# Editing a minibinder against a DUF4760 protein

Our target was a protein containing a DUF4760 domain. The site lay toward its C-terminal end, where an extended loop led into a helical surface with a mixture of nonpolar, polar and charged side chains.

The target sequence: MSLDANSWSAIASAFAAAGSLAVAGFSYFQQRANNRNNEVEKNIDRLIALAGQANLISSLKDSSGRDFRQAANLSYAIDAAATRIIKLIDKLKLGDDESREIAGYFTDHLSFIVLEELRTKEIPQFKMDVSYSIDDVQHIQFIWKRAADFLLHDKRPD

We began with a helical minibinder of 90 residues, whose second and third helices faced the site.

The starting sequence: MLSVEEKIEELREDAVARFRAAAEKTTKGGKTDYEASYAENRKIIAEYKAELEALGYSPEEVFEILYALLGIASREWDKVQEEQKAAAAQ

The two are predicted to dock like this:
């Protein structure tokens, strides 16, 4: 062997540097996977909260039925959930199967009454009142139908 | 002058046809352009609203007729889409 101590030290340092790079690369990919899972879990918790909110709003109608404000708030909660799922799908580049699972997880937490209203794809029922306009009804119909179509896997909004 | 219910029945076929045309115009390959559909639906409603006001219906009567027509058209379009899905699956 004709290599001196300085040459062996340089060779050993090169192996140590390559090993450190491989460990750093593995740690980076592992951290990315964990961050993705954390993001999904955080959004799942928010979706459960939105489902609870929708169920609560649906349950607050009086014996004469739901007023328009209650129907609008229900529609906003449902649309907020659909929008959040769409943004999560786009951010994490999720596929169709994952999209169906998340949407299904949300709809599985909805009460039967809310879920049946979504399946009709009609604006949530409400009693007629002079405190709102036909334009207000058309707006709520728009967001309700868009959200229902997405959540029930009939169509993607965009 | 026709009652609210009679006017709804008089306008039913026309409303179904106009809203369906708007829906078909804004739906391609089963995907709806919801912003365009919303804009088309608003135009149709504005035209009916003006017609009903010119005939002398009260604001409450106008609202009731328009709301009924929206519901009718929405249910008919949903039927059309379900039939198209069933046919495509064959």

Every structure and outcome here was computed, and none was confirmed by experiment. In each round, a script edited the running best, and the variant was compared with it.

## Round 1: Thr32Val and Glu35Asp

The first edits were Thr32Val, in a binder loop, and Glu35Asp, in the second helix. Thr32 had grazed the target's Lys155, and Glu35 had rested against its Phe142. Were the binder to take on both, the predicted result would be improved binding, so the pair became part of the running best.

Val32 made no lasting contact, and Asp35 only brushed Phe142. The contacts did not explain the gain.

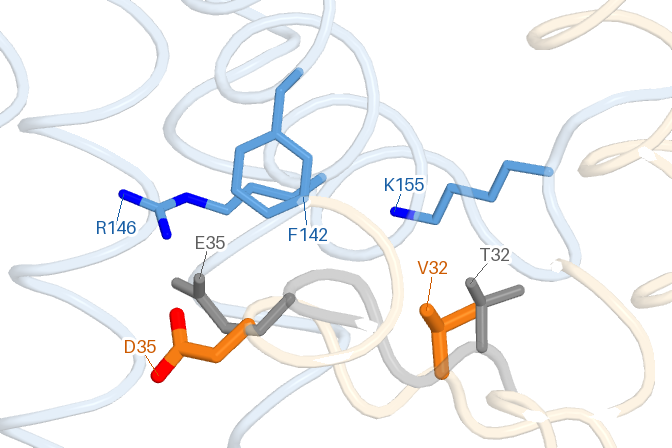
Thr32Val and Glu35Asp are shown with target Phe142, Arg146 and Lys155, with old side chains in gray, new ones in orange and target residues in blue. Each close-up shows one of several predicted models, with close polar atoms joined by dashes; the text follows the consensus of the predictions, so the two can differ.

## Round 2: Phe63Met

Phe63Met changed a residue in the binder's third helix that lay against the target's Met128, Tyr132, Ser133, Ile134 and Val137. With this edit applied, modelled binding persisted about unchanged, and we kept Phe63.

Methionine held those contacts except for Val137. A flexible nonpolar chain could apparently stand in for the ring on this largely greasy patch.

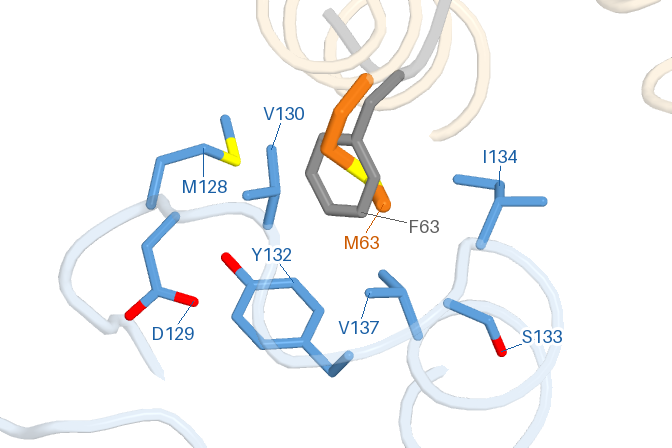
Phe63Met is shown with target Met128, Tyr132, Ser133, Ile134 and Val137.

## Round 3: Ser74Ile and Asp78Asn

Ser74Ile and Asp78Asn sat farther along that helix. Ser74 had touched the target's Glu122 and hydrogen-bonded to Lys145, while Asp78 had formed salt bridges with Lys145 and Arg156. Given these edits, the variant was expected to surpass the running best in binding, and both were carried forward.

Ile74 nestled against Glu122, Gln141 and Lys145, and both Asn78 and the binder's Gln81 hydrogen-bonded to Lys145. Long polar side chains have nonpolar stems, and covering them may have outweighed the lost salt bridges. Neither edit was tested alone.

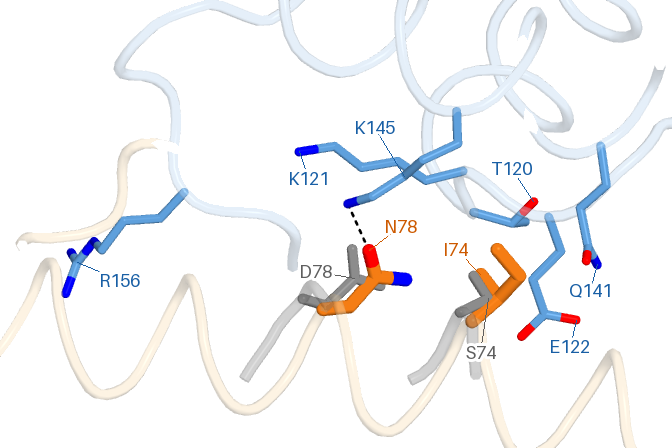
Ser74Ile and Asp78Asn are shown with target Glu122, Gln141, Lys145 and Arg156.

## Round 4: Arg75Met

Arg75Met replaced a third-helix arginine that had formed a salt bridge with the target's Glu122. The computed verdict on binding was much worse, and Arg75 stayed.

The variant had no reliable placement on the target. Methionine lacks the charge to pair with glutamate, but the loss of that one bridge need not have been the whole cause.

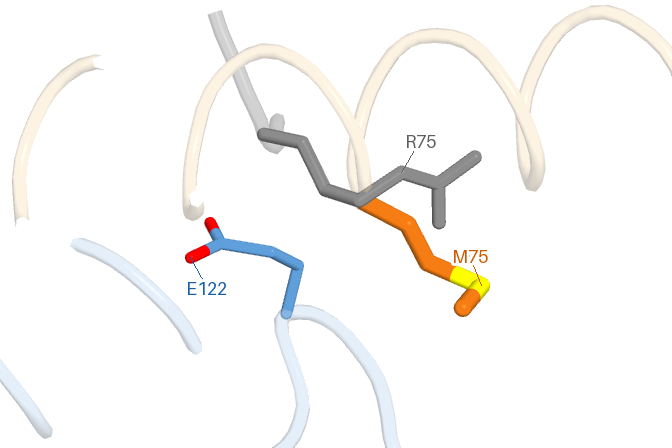
Arg75Met is shown with target Glu122.

## Round 5: Leu70Phe and Gly71Ser

Leu70Phe and Gly71Ser fell midway along the third helix. Leu70 had leaned on the target's Ile134 and Gln138, and Gly71 had just reached Gln141. Swapping in this pair left a weaker predicted binder, so we set it aside.

Phe70 met Val137, Gln138 and Gln141 but not Ile134, and Ser71 found no steady partner. The binder's Glu60 and Glu64 also left the target's loop. Added bulk at either position may have shifted the helix.

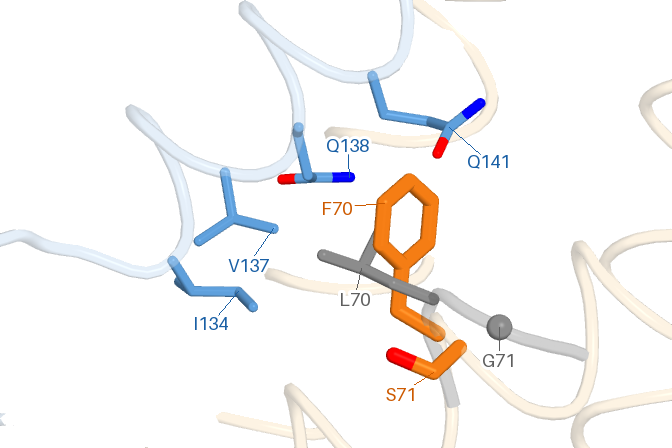
Leu70Phe and Gly71Ser are shown with target Ile134, Val137, Gln138 and Gln141.

## Round 6: Tyr67Asn and Leu70Met

Tyr67Asn came with Leu70Met, one turn away. Tyr67 had covered the target's Phe126, Met128 and Val137, beside Leu70 on Ile134 and Gln138. One would expect this variant to bind far more weakly than the running best, and it was dropped.

No convincing complex emerged. A small polar asparagine would plausibly leave that nonpolar patch uncovered, though Met70 may have contributed.

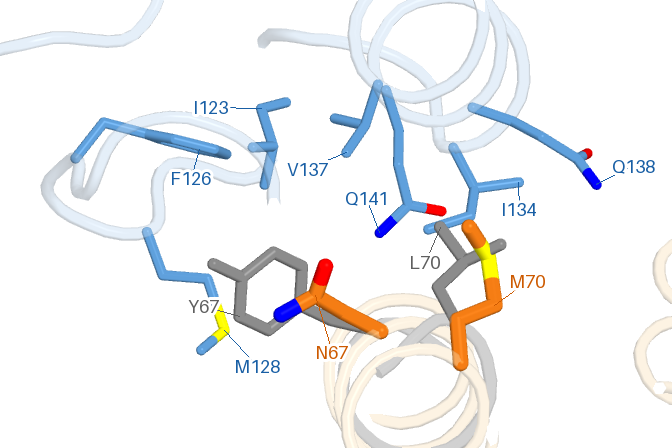
Tyr67Asn and Leu70Met are laid onto the earlier pose, with target Phe126, Met128, Ile134, Val137 and Gln138.

## Round 7: Tyr34Gln and Asn78Gln

Tyr34Gln and Asn78Gln altered the second and third helices, respectively. Tyr34 had lain against the target's Phe142, Arg146 and Asp149, hydrogen-bonding to the last, and Asn78 had bonded to Lys145. Were the binder to adopt both, the modelled result would be a large loss of binding. Neither was kept.

The pose became uncertain. Glutamine can hydrogen-bond, but it offers no ring at position 34 and may overreach at 78.

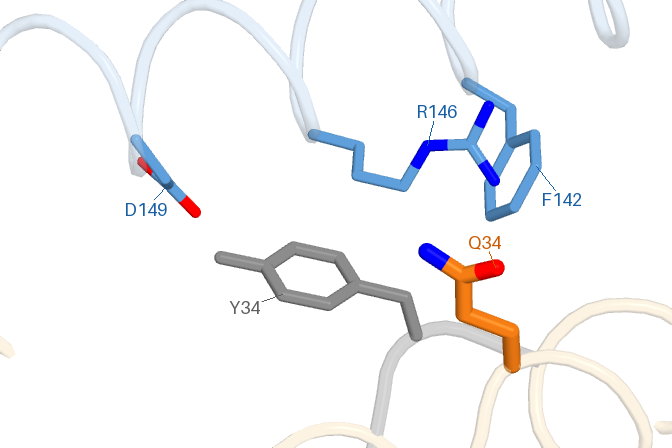
Tyr34Gln is laid onto the earlier pose, with target Phe142, Arg146 and Asp149.

## Round 8: Tyr34Phe and Ile45Met

Tyr34Phe removed the hydroxyl from the tyrosine that bonded to the target's Asp149. Ile45Met, later in the same helix, replaced a residue touching Ile134 and Gln138. With these applied, predicted binding weakened sharply, and the running best stood.

There was no trustworthy pose, even with a ring at 34. That hinted at a role for the hydroxyl, but Met45 could equally have been responsible.

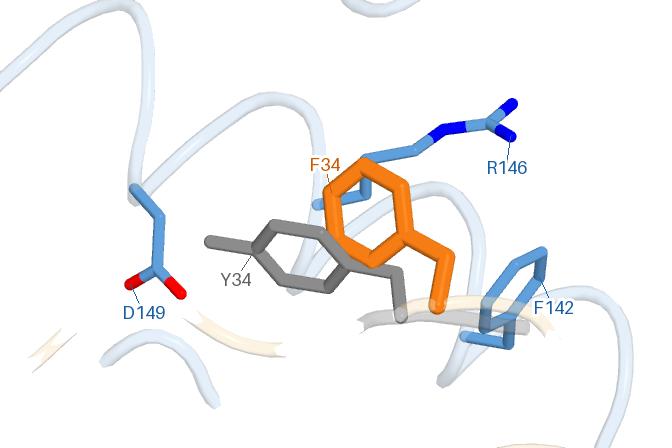
Tyr34Phe is laid onto the earlier pose, with target Phe142, Arg146 and Asp149.

## Round 9: Glu64Met and Leu66Ile

Glu64Met and Leu66Ile changed third-helix residues that had rested on the target's Met128 and Ile134, respectively. Given this pair, the variant was expected to fall far short of the running best in binding, and we discarded it.

Met64 lost Met128, while Ile66 still touched Ile134. On the second helix, Tyr34 no longer packed against Asp149, and Asn41 and Arg42 let go of Gln138. Those distant losses suggested that the binder had reseated, perhaps because isoleucine branches close to the backbone.

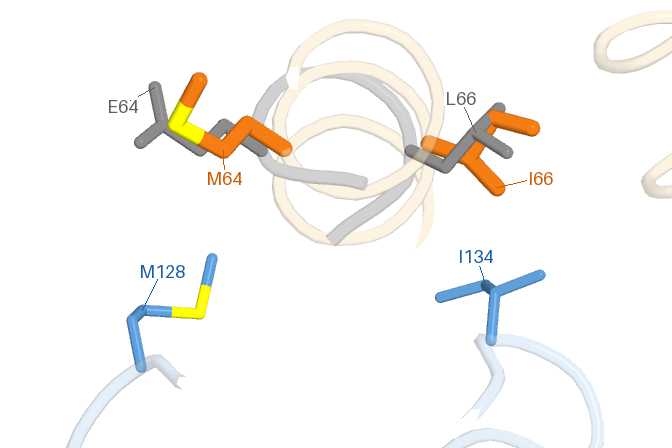
Glu64Met and Leu66Ile are shown with target Met128 and Ile134.

## Round 10: Asp35Glu

Asp35Glu restored the original residue where the binder's aspartate had skimmed the target's Phe142. The computed verdict was roughly steady binding, so Asp35 remained.

Glu35 only brushed Phe142 and Arg146. Either acid seemed acceptable at this edge, which pointed tentatively to Val32 as the source of the first round's gain.

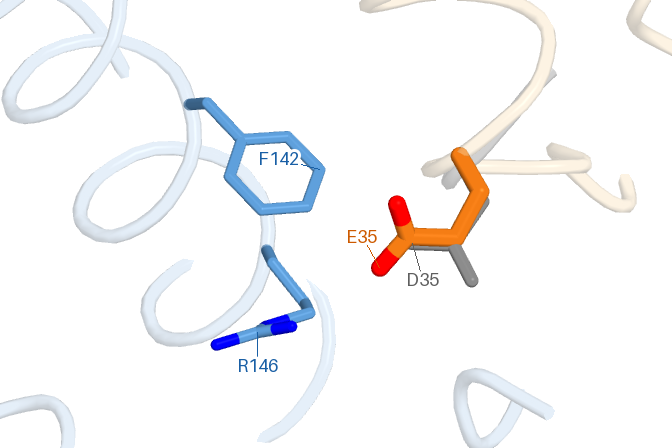
Asp35Glu is shown with target Phe142 and Arg146.

## Round 11: Lys85Ala

Lys85Ala lay near the end of the third helix. Lys85 had paired with the target's Asp154 in the starting design, but now sat near the positively charged Lys121. Swapping in alanine left a stronger predicted binder, which became the running best.

Ala85 made no steady contact, but the binder's Asn78 gained a hydrogen bond to the backbone of Lys121. Relief of charge repulsion probably let the loop settle closer. The Arg75–Glu122 salt bridge disappeared despite the gain, so that bridge alone seemed an incomplete explanation for round 4.

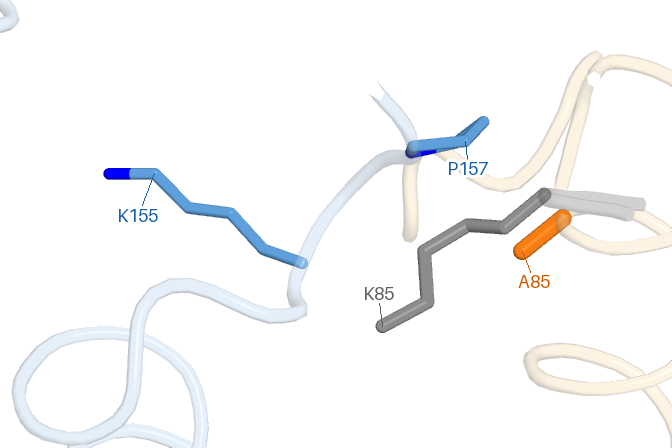
Lys85Ala is shown with target Lys155 and Pro157.

## Round 12: Tyr34Ile

Tyr34Ile was made alone. The binder's tyrosine now touched the target's Phe142, Lys145, Arg146 and Asp149, still hydrogen-bonding to Asp149. One would expect the variant to bind much more weakly, and we kept Tyr34.

The complex could not be placed with confidence, and this time a single edit accounted for it. Isoleucine presumably lacked the reach, flat face and hydroxyl that suited this spot.

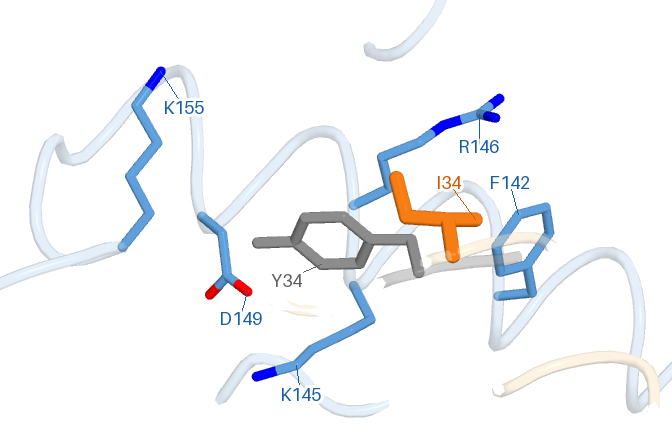
Tyr34Ile is laid onto the earlier pose, with target Phe142, Lys145, Arg146 and Asp149.

## Round 13: Tyr67Thr and Asn78Ser

Tyr67Thr and Asn78Ser shortened side chains on the third helix. Tyr67 had spanned the target's Phe126, Met128 and Val137, and Asn78 had bonded to Lys145 and the Lys121 backbone. Were the binder to take on both, predicted binding would drop steeply, so neither went forward.

No dependable pose remained. Both replacements may have been too short to reach the old partners.

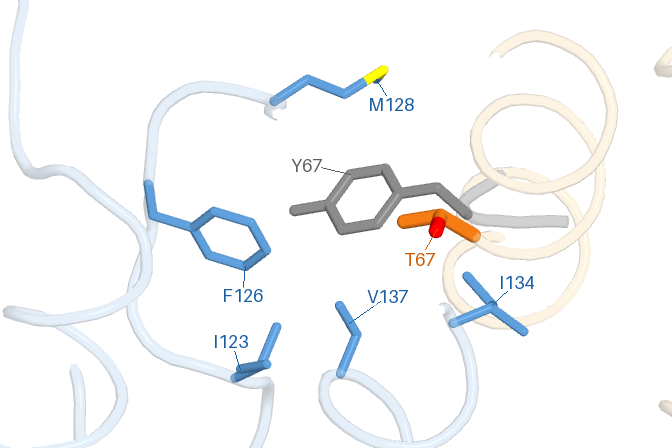
Tyr67Thr is laid onto the earlier pose, with target Phe126, Met128 and Val137.

## Round 14: Tyr34Gln and Ile45Ala

Tyr34Gln returned, now with Ile45Ala. Tyr34 had occupied the target surface from Phe142 to Asp149, and Ile45 had touched Gln138. With both applied, modelled binding weakened greatly, and the pair was rejected.

The binder found no clear position. Shrinking both side chains likely removed support at both ends of the second helix's contact face.

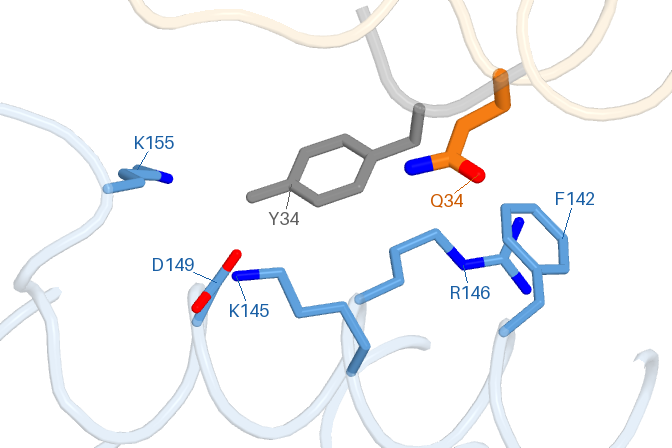
Tyr34Gln is laid onto the earlier pose, with target Phe142, Lys145, Arg146 and Asp149.

## Round 15: Tyr34Glu and Leu66Ile

Tyr34Glu replaced the binder's hydrogen-bond partner for the target's Asp149, and Leu66Ile again changed its contact with Ile134. Given these edits, the variant was expected to bind far less well than the running best, which we retained.

Its placement was unresolved. Glutamate might attract Lys145 and Arg146, but it would lose the ring and could repel Asp149. Ile66 had also appeared in round 9, so the cause stayed ambiguous.

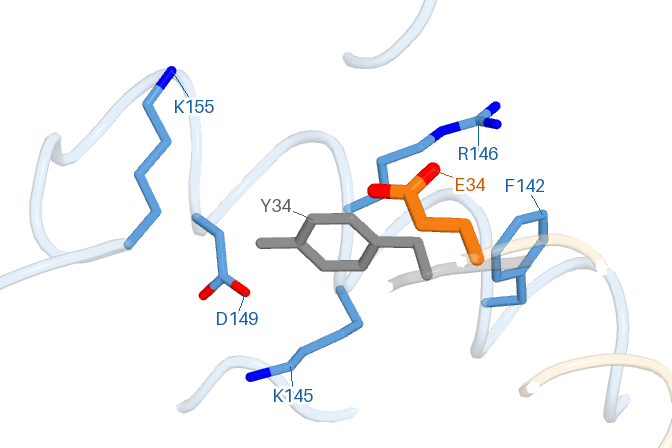
Tyr34Glu is laid onto the earlier pose, with target Phe142, Lys145, Arg146 and Asp149.

## Round 16: Glu64Gln and Ala88Ile

Glu64Gln neutralized a binder residue resting on the target's Met128, while Ala88Ile changed one near the binder's end with no lasting contact. The computed verdict was essentially unchanged binding, and neither was adopted.

Gln64 still touched Met128, and Ile88 stayed clear of the target. Position 64 seemed not to need its charge.

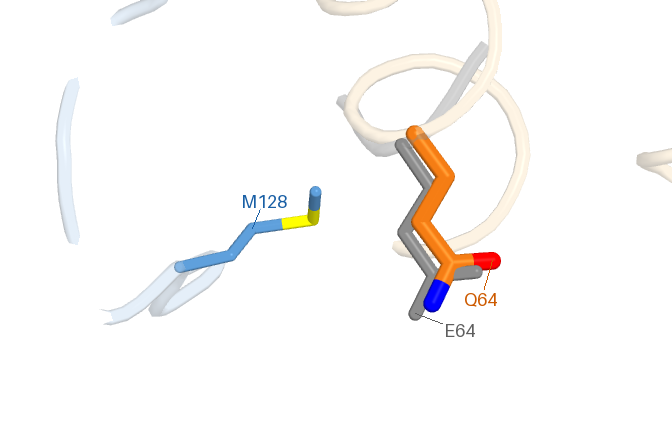
Glu64Gln is shown with target Met128.

## Round 17: Leu70Trp and Asn78Ile

Leu70Trp and Asn78Ile both sat on the third helix. Leu70 had fitted against the target's Ile134, Val137 and Gln138, with a backbone hydrogen bond to Gln141, and Asn78 had linked Lys121 and Lys145. Swapping in the pair left a far weaker predicted binder, and we did not keep it.

No credible pose was found. Tryptophan may have crowded the helices, and isoleucine could not make the amide's hydrogen bonds.

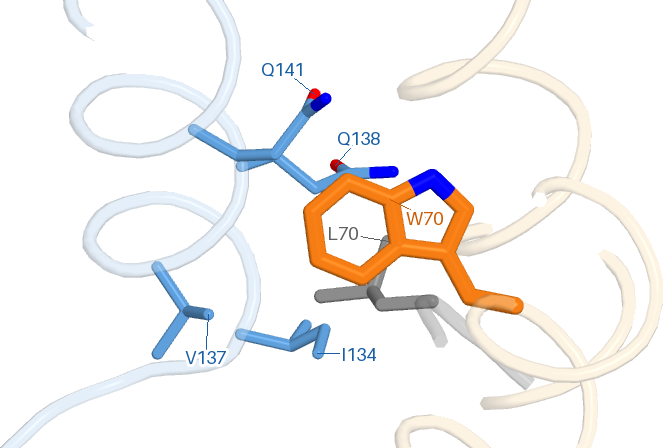
Leu70Trp is shown with target Ile134, Val137, Gln138 and Gln141.

## The final design and the target's preferences

The best design came from round 11 and carried Thr32Val, Glu35Asp, Ser74Ile, Asp78Asn and Lys85Ala. It was predicted to bind far better than the start, with a confidently modelled interface.

The final sequence: MLSVEEKIEELREDAVARFRAAAEKTTKGGKVDYDASYAENRKIIAEYKAELEALGYSPEEVFEILYALLGIAIREWNKVQEEQAAAAAQ

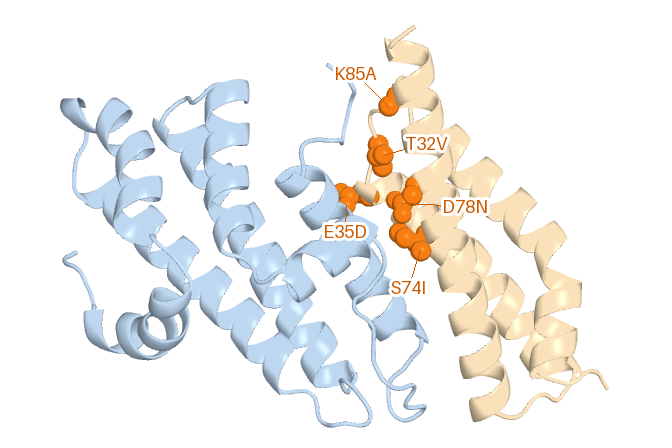
The final complex is shown with the target in pale blue, the binder in pale orange and the side chains that differ from the start as orange spheres.

On the binder's second helix, the predictions favored tyrosine at 34, with its ring by the target's Phe142 and its hydroxyl at Asp149. Tyr38, which was never varied, lay against Gln138, His139 and Phe142, and Ile45 added packing at Gln138.

On the third helix, they favored covering the target's Phe126, Met128, Ile134 and Val137 with phenylalanine or methionine at 63, tyrosine at 67 and leucine at 66 and 70. Around the target's Lys145, they favored nonpolar Ile74 together with hydrogen-bonding Asn78, and they preferred arginine to methionine at 75. Positions 35, 64 and 88 tolerated modest changes.

The clearest things to avoid, by these predictions, were replacing Tyr34, removing Arg75 and leaving a positive charge at 85 near the target's Lys121. Shrinking 67, enlarging 70, putting isoleucine at 66 or replacing Asn78 also accompanied predicted losses, although that evidence came only from paired edits.